The target was superoxide dismutase from Pseudomonadota.

Target sequence: MKLSNQVLRSASALFLCALVASGNVFAGGHAKVKSTIKGSEGQDHGIVEFYGVPGGVLMDAQLKGLPPGEHAFHIHANGSCAPDFKAAGGHFNPKGVEHGLGVGKHAGTNPNIHVPANGSLRIEILNTKVSLNSGGDSDILNKSIILHAKGDDYTSQPSGAAGPRIACGVIEG

Starting binder sequence: MSPKEEVKDALKKLGITPESLYEQYLPDAGIYFILRFKSEEDLERFIDYIRKYNGDFEVVWYKERRVILKYIK

Computed backbone of the complex, before any changes:
């Protein structure tokens, strides 16, 4: 078992080393893309860390100081939170479709998050409609994260009746 | 046994308590499990187990004590 694991790790590492040995890809020691989440008055609400994975992007949300309850957790089209969260623009929607969750709906729609009574939440969310550092239409680098005051109902246009934007962060690499 | 019960059963058989286990249904992609482990060793042991009994799951991605499984049955 340890020997087979070591062989698999060595083979996997060798494969990755072959790719990495081809140039400047080695500069990725602190390669995580992240978004620092702030309230409208600059309150620190934590971070979201992003990982490009096969078929999507994994978001590791480490949030704090939020009102308890259900909140819409969206990717927005513009990488700007200032001067107000309106600068983030509408939902990330490269295919020009209607709002919702699932097939044929906004790529920027994630499932709602549920903040416990203490205001802190660690959650990992996969979005299979977006990509990271791809350079294509689904690439969310330099877009933004918006948390809304209420949950997304997944049907109301254009924003799921989620209410005001209460926190924002630019997705930075 | 539900896909989540299968994942929990594998963890129990290995004596592994992960830091987190999330089940996520994606209407356009299916059922996924996202696990974060306390150690790289626990991750490796879990992946090896799943791969030996992988009729129901695909190991989609793993890095830094995390794995993503896709239910494929």
């Amino acid at each position: 078992m340890k020997l087979s694991n070591q062989v698999l790790r060595s083979a996997s590492a060798l494969f990755l080393c072959a790719l990495v040995a081809s140039g400047n890809v080695f500069a990725g020691g602190h390669a995580k893309v992240k978004s620092t989440i702030k309230g409208s008055e600059g309150q620190d609400h934590g971070i979201v860390e992003f990982y490009g994975v096969p078929g999507g992007v994994l978001m590791d949300a480490q949030l704090k100081g939020l009102p308890p309850g259900e909140h819409a957790f969206h990717i927005h089209a513009n990488g700007s939170c200032a001067p107000d969260f309106k600068a983030a623009g509408g939902h990330f929607n490269p295919k020009g479709v209607e709002h919702g969750l699932g097939v044929g709906k906004h790529a920027g729609t994630n499932p709602n998050i549920h903040v416990p009574a203490n205001g802190s939440l660690r959650i990992e969310i996969l979005n299979t409609k977006v990509s990271l550092n791809s350079g294509g239409d689904s690439d969310i680098l330099n877009k933004s994260i918006i948390l809304h005051a209420k949950g997304d109902d997944y049907t109301s246009q254009p924003s799921g009746a989620a209410g005001p934007r209460i926190a924002c962060g630019v997705i930075e690499g | 046994m539900s896909p989540k019960e299968e994942v929990k059963d594998a963890l129990k058989k290995l004596g592994i308590t992960p830091e987190s286990l999330y089940e996520q249904y994606l209407p356009d992609a299916g059922i996924y499990f996202i696990l974060r482990f306390k150690s790289e060793e626990d991750l490796e042991r879990f992946i090896d187990y799943i791969r030996k009994y992988n009729g129901d799951f695909e190991v989609v991605w793993y890095k830094e004590r995390r794995v993503i499984l896709k239910y494929i049955k």

All the structures and effects described here were predicted by a structural model, and although plausible, none has been checked by experiment.

Trial 1 made the binder mutation I68→F, and predicted affinity fell steeply. The isoleucine, on the binder's fourth strand, had rested against target V53 and L58. With phenylalanine there, the binder could no longer be placed on the target with confidence. Both side chains are hydrophobic, so the likely trouble was shape: a rigid ring may not fit where a compact, branched group did.

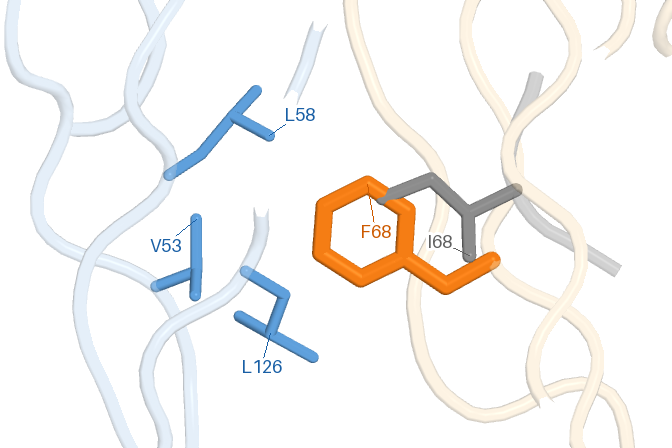
I68→F beside target V53, L58 and L126, with the old side chain in gray, the new one in orange and target residues in blue. Only one of the repeated predictions is pictured each time, with dashes for its possible hydrogen bonds; some don't hold up in repeat predictions, and the text doesn't count them.

Trial 2, L26→F + Y62→F, came out behind the starting design in the prediction. On the binder's first strand, F26 lay against target L126 and T128 just as the leucine had, so the larger ring found no new partner. Binder position 62, on the third strand, had no lasting contact in either form. The contacts did not reveal which mutation was responsible.

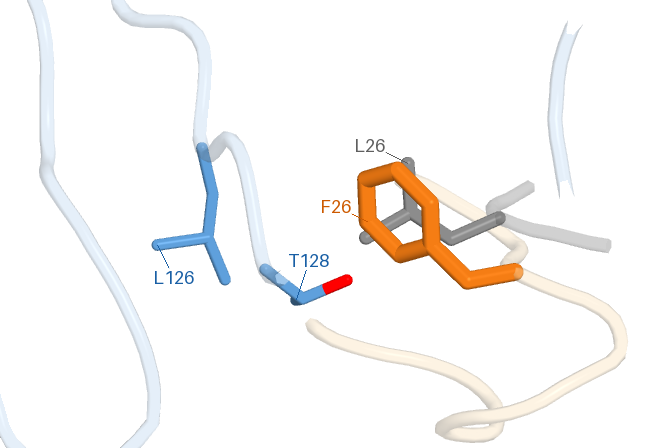
L26→F with target L126 and T128.

With E40→Q in trial 3, predicted binding was essentially unchanged. This residue sat on the binder's second helix and did not engage the target as either acid or amide. A salt bridge appeared elsewhere, between binder D28 and target K129, but brought no evident benefit, and the starting design remained the current lead.

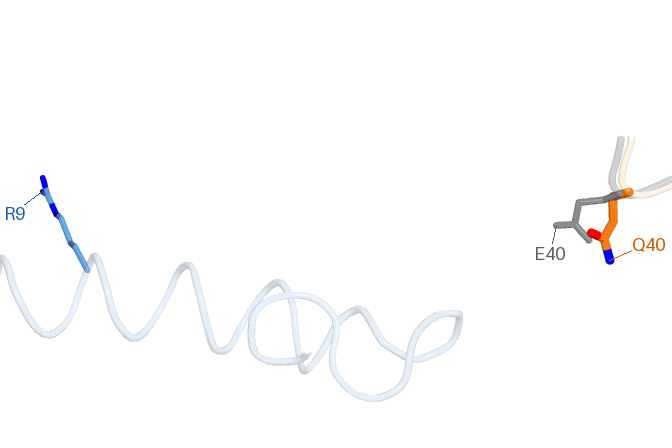
E40→Q, shown with target R9.

Trial 4 combined E44→D + R66→E and was predicted to bind more weakly. Binder position 44, on the second helix, stayed out of the interface. R66, on the fourth strand, had leaned on target Y51 and formed salt bridges with target D60 and E124, despite lying near the target's positive R122. Glutamate gave up those contacts and put a negative charge beside E124, and the binder shifted. Reversing the charge opposite an acidic patch was the probable cause.

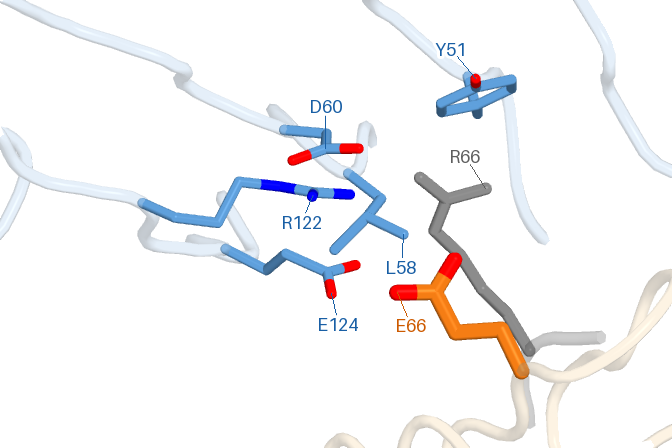
R66→E among target Y51, L58, D60, R122 and E124.

Y32→E, in trial 5, was predicted to diminish binding severely. The tyrosine, on the binder's second strand, had covered target L126, whereas the glutamate variant had no reliable docking arrangement. A carboxylate is costly to strip of water and offers little to a leucine, which suggested that this spot needed a nonpolar surface.

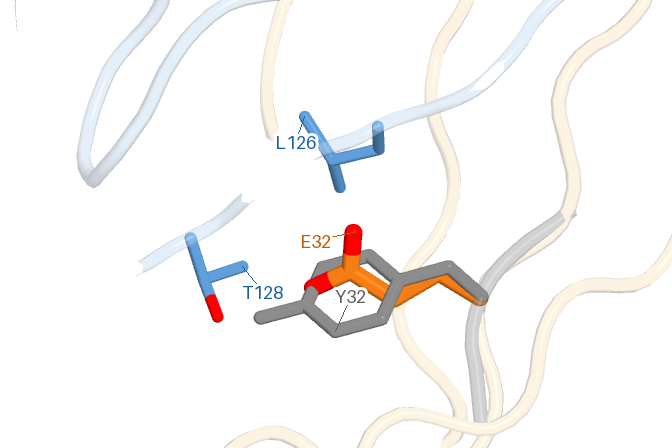
Y32→E near target L126 and T128, with the variant superimposed on the earlier design's pose.

In trial 6, E40→W + I68→W came out far behind in the prediction, leaving the binder's placement uncertain. Binder E40 had made no stable contact, while I68 had fitted against target V53 and L58. The two effects could not be separated, but the result echoed trial 1 and was consistent with there being too little room for an aromatic ring at position 68.

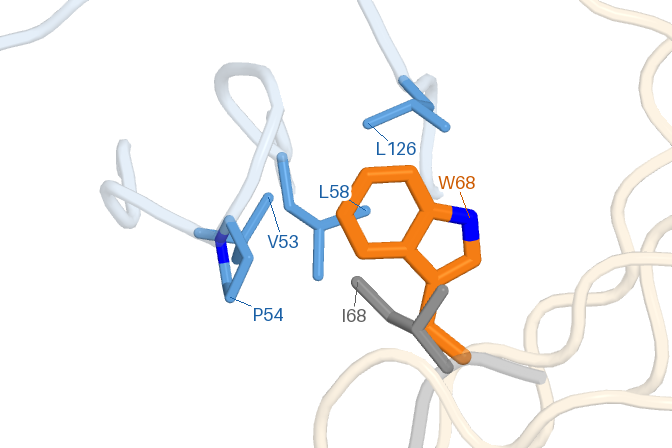
I68→W with target V53, P54, L58 and L126.

Trial 7 introduced Q24→F + W61→L, and predicted affinity fell sharply. Binder Q24, on the first strand, had lain along target I125 and L126 and hydrogen-bonded to the L126 backbone. Binder W61, on the third strand, had spread across target Y51, V53, P54 and L58. A phenylalanine side chain cannot make that hydrogen bond, and leucine covers much less surface than an indole, so either could explain why no convincing complex emerged.

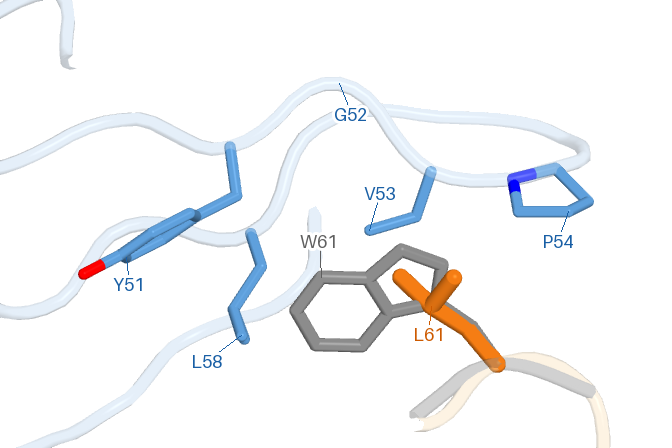
W61→L facing target Y51, G52, V53, P54 and L58, with the variant overlaid on the earlier design's pose.

The design in trial 8, Q24→R + L26→I, was predicted to bind far more weakly, and its position on the target was unresolved. Both first-strand residues had touched target L126. Arginine can donate hydrogen bonds, but its length and charge may have spoiled glutamine's fit to the target backbone. Isoleucine, which branches closer to the main chain than leucine, may also have contributed.

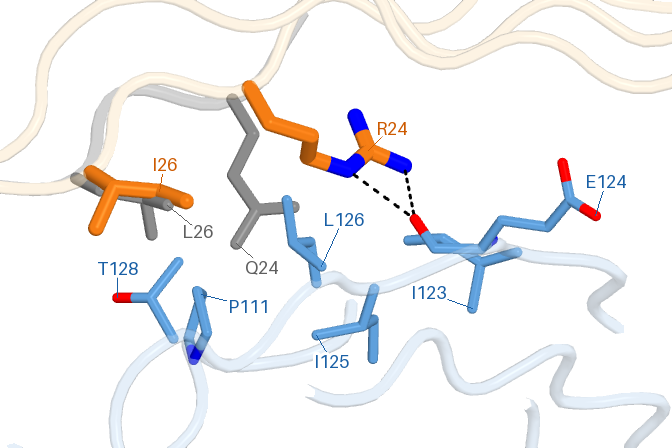
Q24→R + L26→I alongside target P111, I123, E124, I125, L126 and T128.

Trial 9 made the single mutation Y25→P, and predicted affinity rose greatly. Neither tyrosine nor proline at this first-strand position held a steady contact with the target, but the surrounding interface rearranged. Binder Q24 gained contact with target P111, binder P27 with target L101, and binder R66 now packed against target E124. Meanwhile, binder Y22 lost its hydrogen bond to the target R122 backbone and its contact with E124, and binder L26 eased away from target L126. Proline restricts the backbone, so it may have reshaped the end of the strand to meet the target's loops better. This design became the current lead.

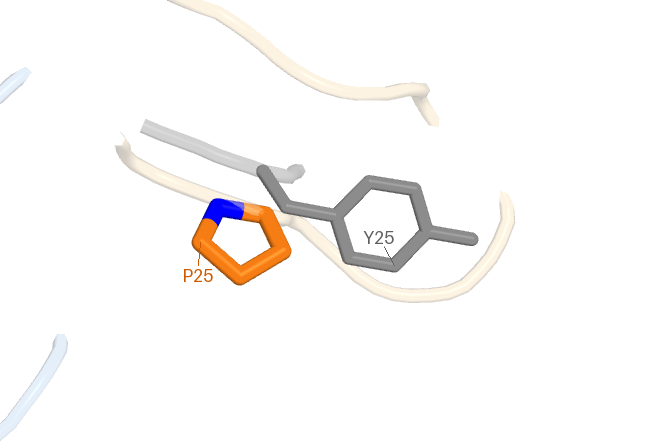
Y25→P, with no target residue near enough to be drawn.

Trial 10 added Q24→S + R66→H to that design and came out well behind it in the prediction. Serine only grazed target L126, losing glutamine's backbone hydrogen bond and its contact with target P111. Histidine touched and hydrogen-bonded to target E124, but the salt bridges and the contact with target Y51 were gone. The binder shifted and picked up other contacts, including a hydrogen bond from its S20 to target E124. These apparently could not make up for two shorter side chains, one of them now largely uncharged.

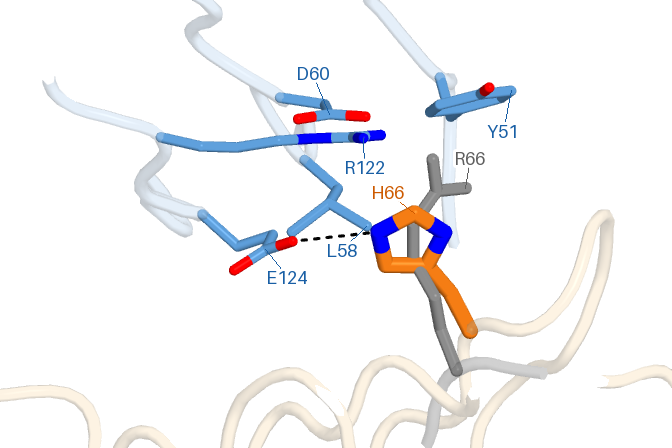
R66→H with target Y51, L58, D60, R122 and E124.

A29→L + E64→Q, in trial 11, was predicted to diminish binding. On the binder's second strand, leucine settled against target V103 and T128, which alanine had only brushed. In a binder loop, Q64 traded glutamate's salt bridge with target K32 for a hydrogen bond to the backbone of target G29. Packing was also lost between binder Y32 and target T128, and between binder R66 and target E124. Either the missing charge pair or crowding by leucine could have outweighed the added contact.

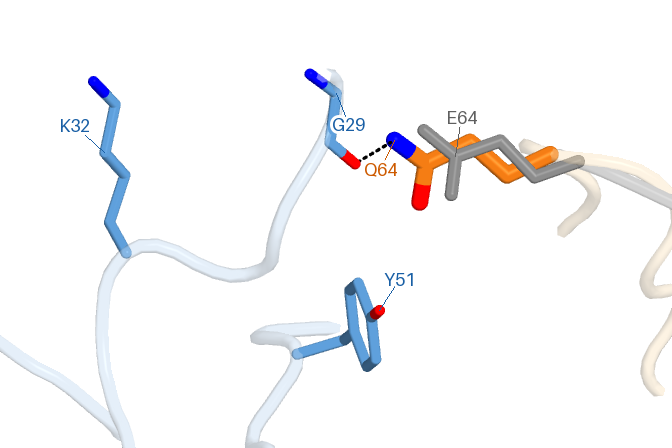
E64→Q near target G29, K32 and Y51.

Trial 12 paired L26→Q + R66→K and was predicted to bind more tightly. In the current lead, binder L26 had only skimmed target P111, L126 and T128, whereas glutamine made a hydrogen bond to T128. Lysine kept the salt bridge with target D60 and lay against both D60 and E124, though it gave up the E124 salt bridge and the contact with target Y51. Binder P25 also reached target P111 and binder I34 reached target L126, while binder R65 drew near the like-charged target R122. Exchanging a loose contact for a hydrogen bond while preserving the positive charge plausibly helped, but neither mutation was tested alone. Both were carried forward.

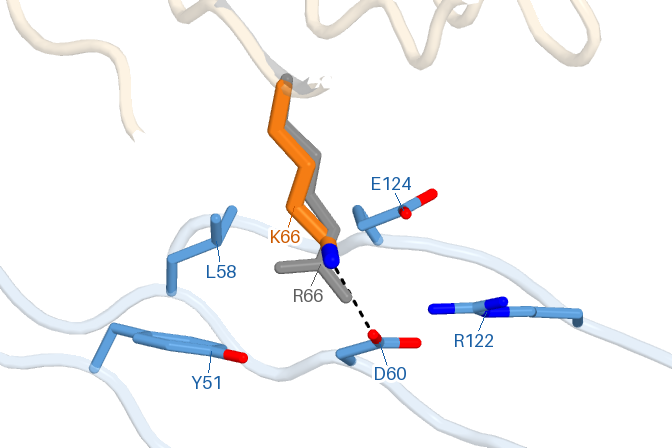
R66→K among target Y51, L58, D60, R122 and E124, with the old binder superimposed on the new pose.

With Q24→D + K66→R in trial 13, predicted affinity fell a long way, and no dependable bound structure was found. Binder K66 had paired with target D60, but arginine had done so too in earlier designs, so suspicion fell mainly on position 24. Aspartate is shorter than glutamine, carries a charge and lacks the amide's hydrogen-bond donor, all of which could disrupt the fit to target P111 and the L126 backbone.

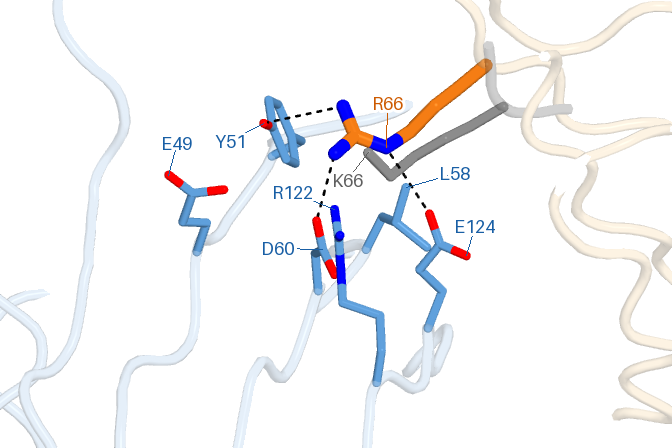
K66→R with target E49, Y51, L58, D60, R122 and E124.

Trial 14, D28→G + Y32→F, came out ahead in the prediction. In the binder loop after the first strand, glycine kept only a light touch on target V103, where aspartate had rested. F32 retained tyrosine's contacts with target L126 and T128, so these did not require the hydroxyl. Nearby, binder Q26 gained a hydrogen bond to the target L126 backbone and nestled against T128, and binder P27 met target G102, although binder P25 left target P111. A more flexible loop, a less polar ring or both may have improved the seating. The double mutant became the current lead.

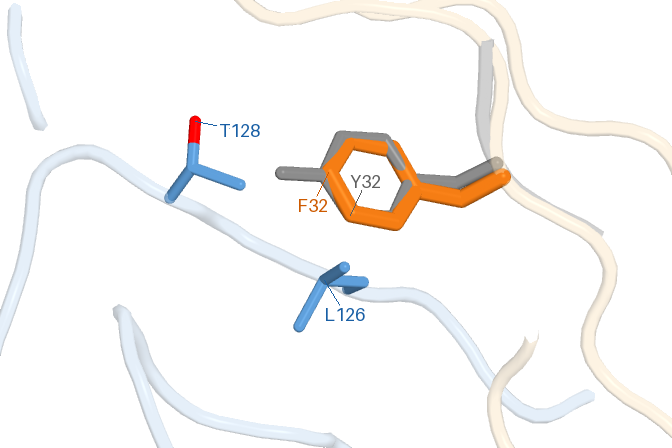
Y32→F against target L126 and T128.

V60→M, in trial 15, left predicted affinity about level. The valine, on the binder's third strand, had scarcely reached target P54, while the longer methionine extended to target G55 and L126. The cost of ordering a flexible side chain may have cancelled the extra contact, and the mutation was not kept.

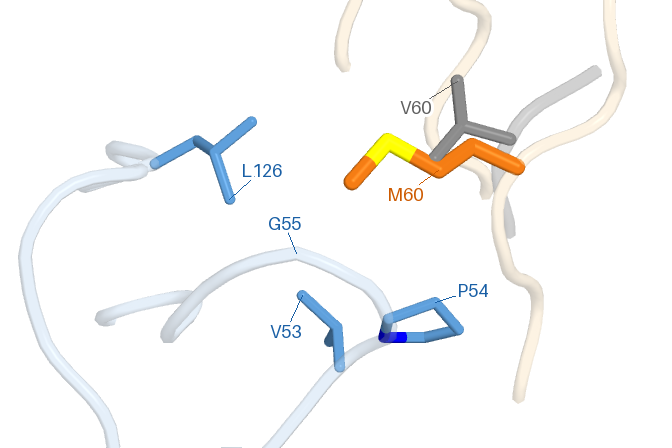
V60→M with target V53, P54, G55 and L126.

In trial 16, F32→I + W61→F was predicted to bind much more weakly, with no well-defined complex. Binder F32 had covered target L126 and T128, and binder W61 had spanned target Y51, V53, P54 and L58. Both replacements were hydrophobic but smaller, suggesting that at least one of these sites depended on the breadth and shape of its ring.

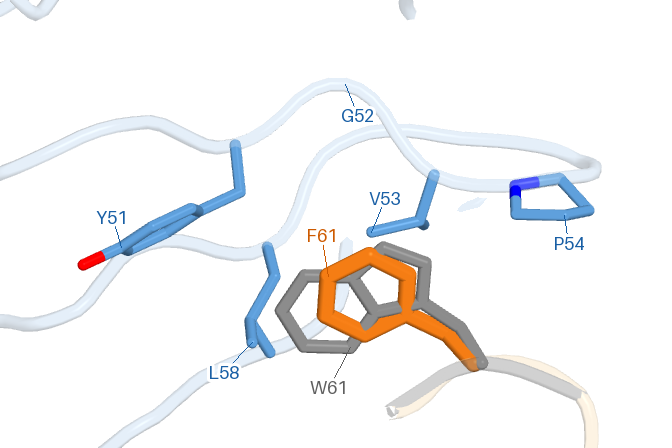
W61→F opposite target Y51, G52, V53, P54 and L58, with the variant placed on the earlier design's pose.

Trial 17 brought in K66→T + I68→F, which was predicted to diminish binding greatly and left the docking in doubt. Threonine is short and neutral, and could not replace lysine's salt bridge with target D60. Binder I68 had by now been touching target V53, L58 and L126, and phenylalanine alone had already been damaging there in trial 1. Both mutations may have played a part.

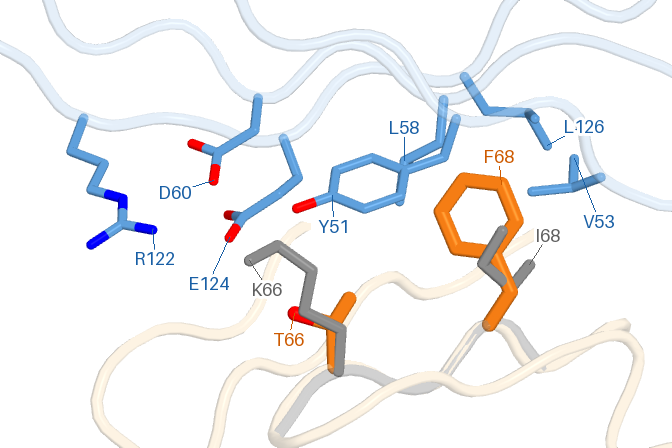
K66→T + I68→F with target Y51, V53, L58, D60, R122, E124 and L126, the variant overlaid on the earlier design's pose.

Trial 18 made S20→K, and the design came out far behind in the prediction. The serine, on the binder's first strand, had made only glancing contact with target E124. Lysine might have been expected to pair with that acid, but it found no stable partner, while binder Q24 gained contact with target I125. These small changes did not explain so large a drop.

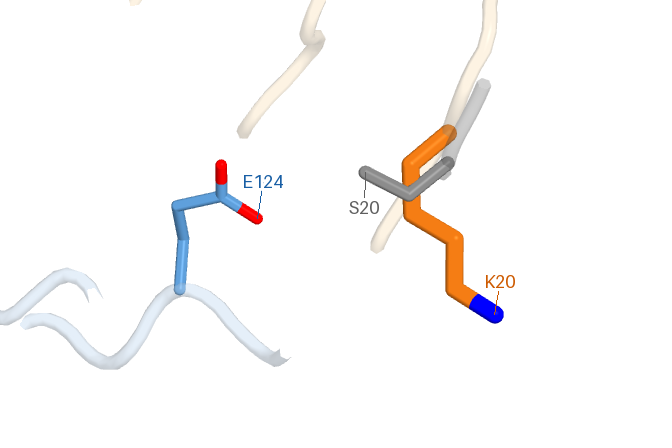
S20→K beside target E124.

The best design overall was the one from trial 14, which carried Y25→P + L26→Q + D28→G + Y32→F + R66→K. It had a confidently modelled interface and was predicted to bind far more tightly than the starting design.

Final binder sequence: MSPKEEVKDALKKLGITPESLYEQPQPGAGIFFILRFKSEEDLERFIDYIRKYNGDFEVVWYKERKVILKYIK

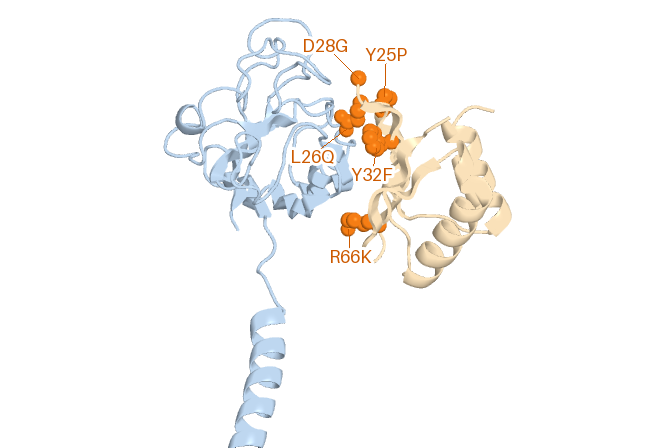
The whole final complex, with the target in pale blue, the binder in pale orange and the side chains that differ from the start as orange spheres.

Against this target, the predictions favored a binder sheet with closely fitted nonpolar side chains. A broad tryptophan at binder position 61 covered target Y51, V53, P54 and L58, isoleucines at 34 and 68 met target L58, and an aromatic ring at 32 lay over target L126 and T128. Beside these, glutamines at binder positions 24 and 26 hydrogen-bonded to the backbone of target L126. The target's acidic D60 and E124 were best matched by long, positive side chains, finally binder K66 and R36, although positions 34 and 36 were never varied. Proline at binder position 25 gave the one large predicted gain, probably through backbone shape, and glycine at 28 accompanied a close fit of binder P27 to the target's L101–V103 loop.

The predictions argued against an aromatic ring at binder position 68, an acid at 32 and lysine at 20. On the less direct evidence of paired mutations, they also disfavored replacing Q24, shrinking W61 or removing the positive charge at 66. Extra hydrophobic bulk at binder positions 26, 29 or 60 appeared in no improved design, so the predictions favored preserving the nonpolar fit, backbone hydrogen bonds and charge pairs while adjusting the first strand and the loop that follows it.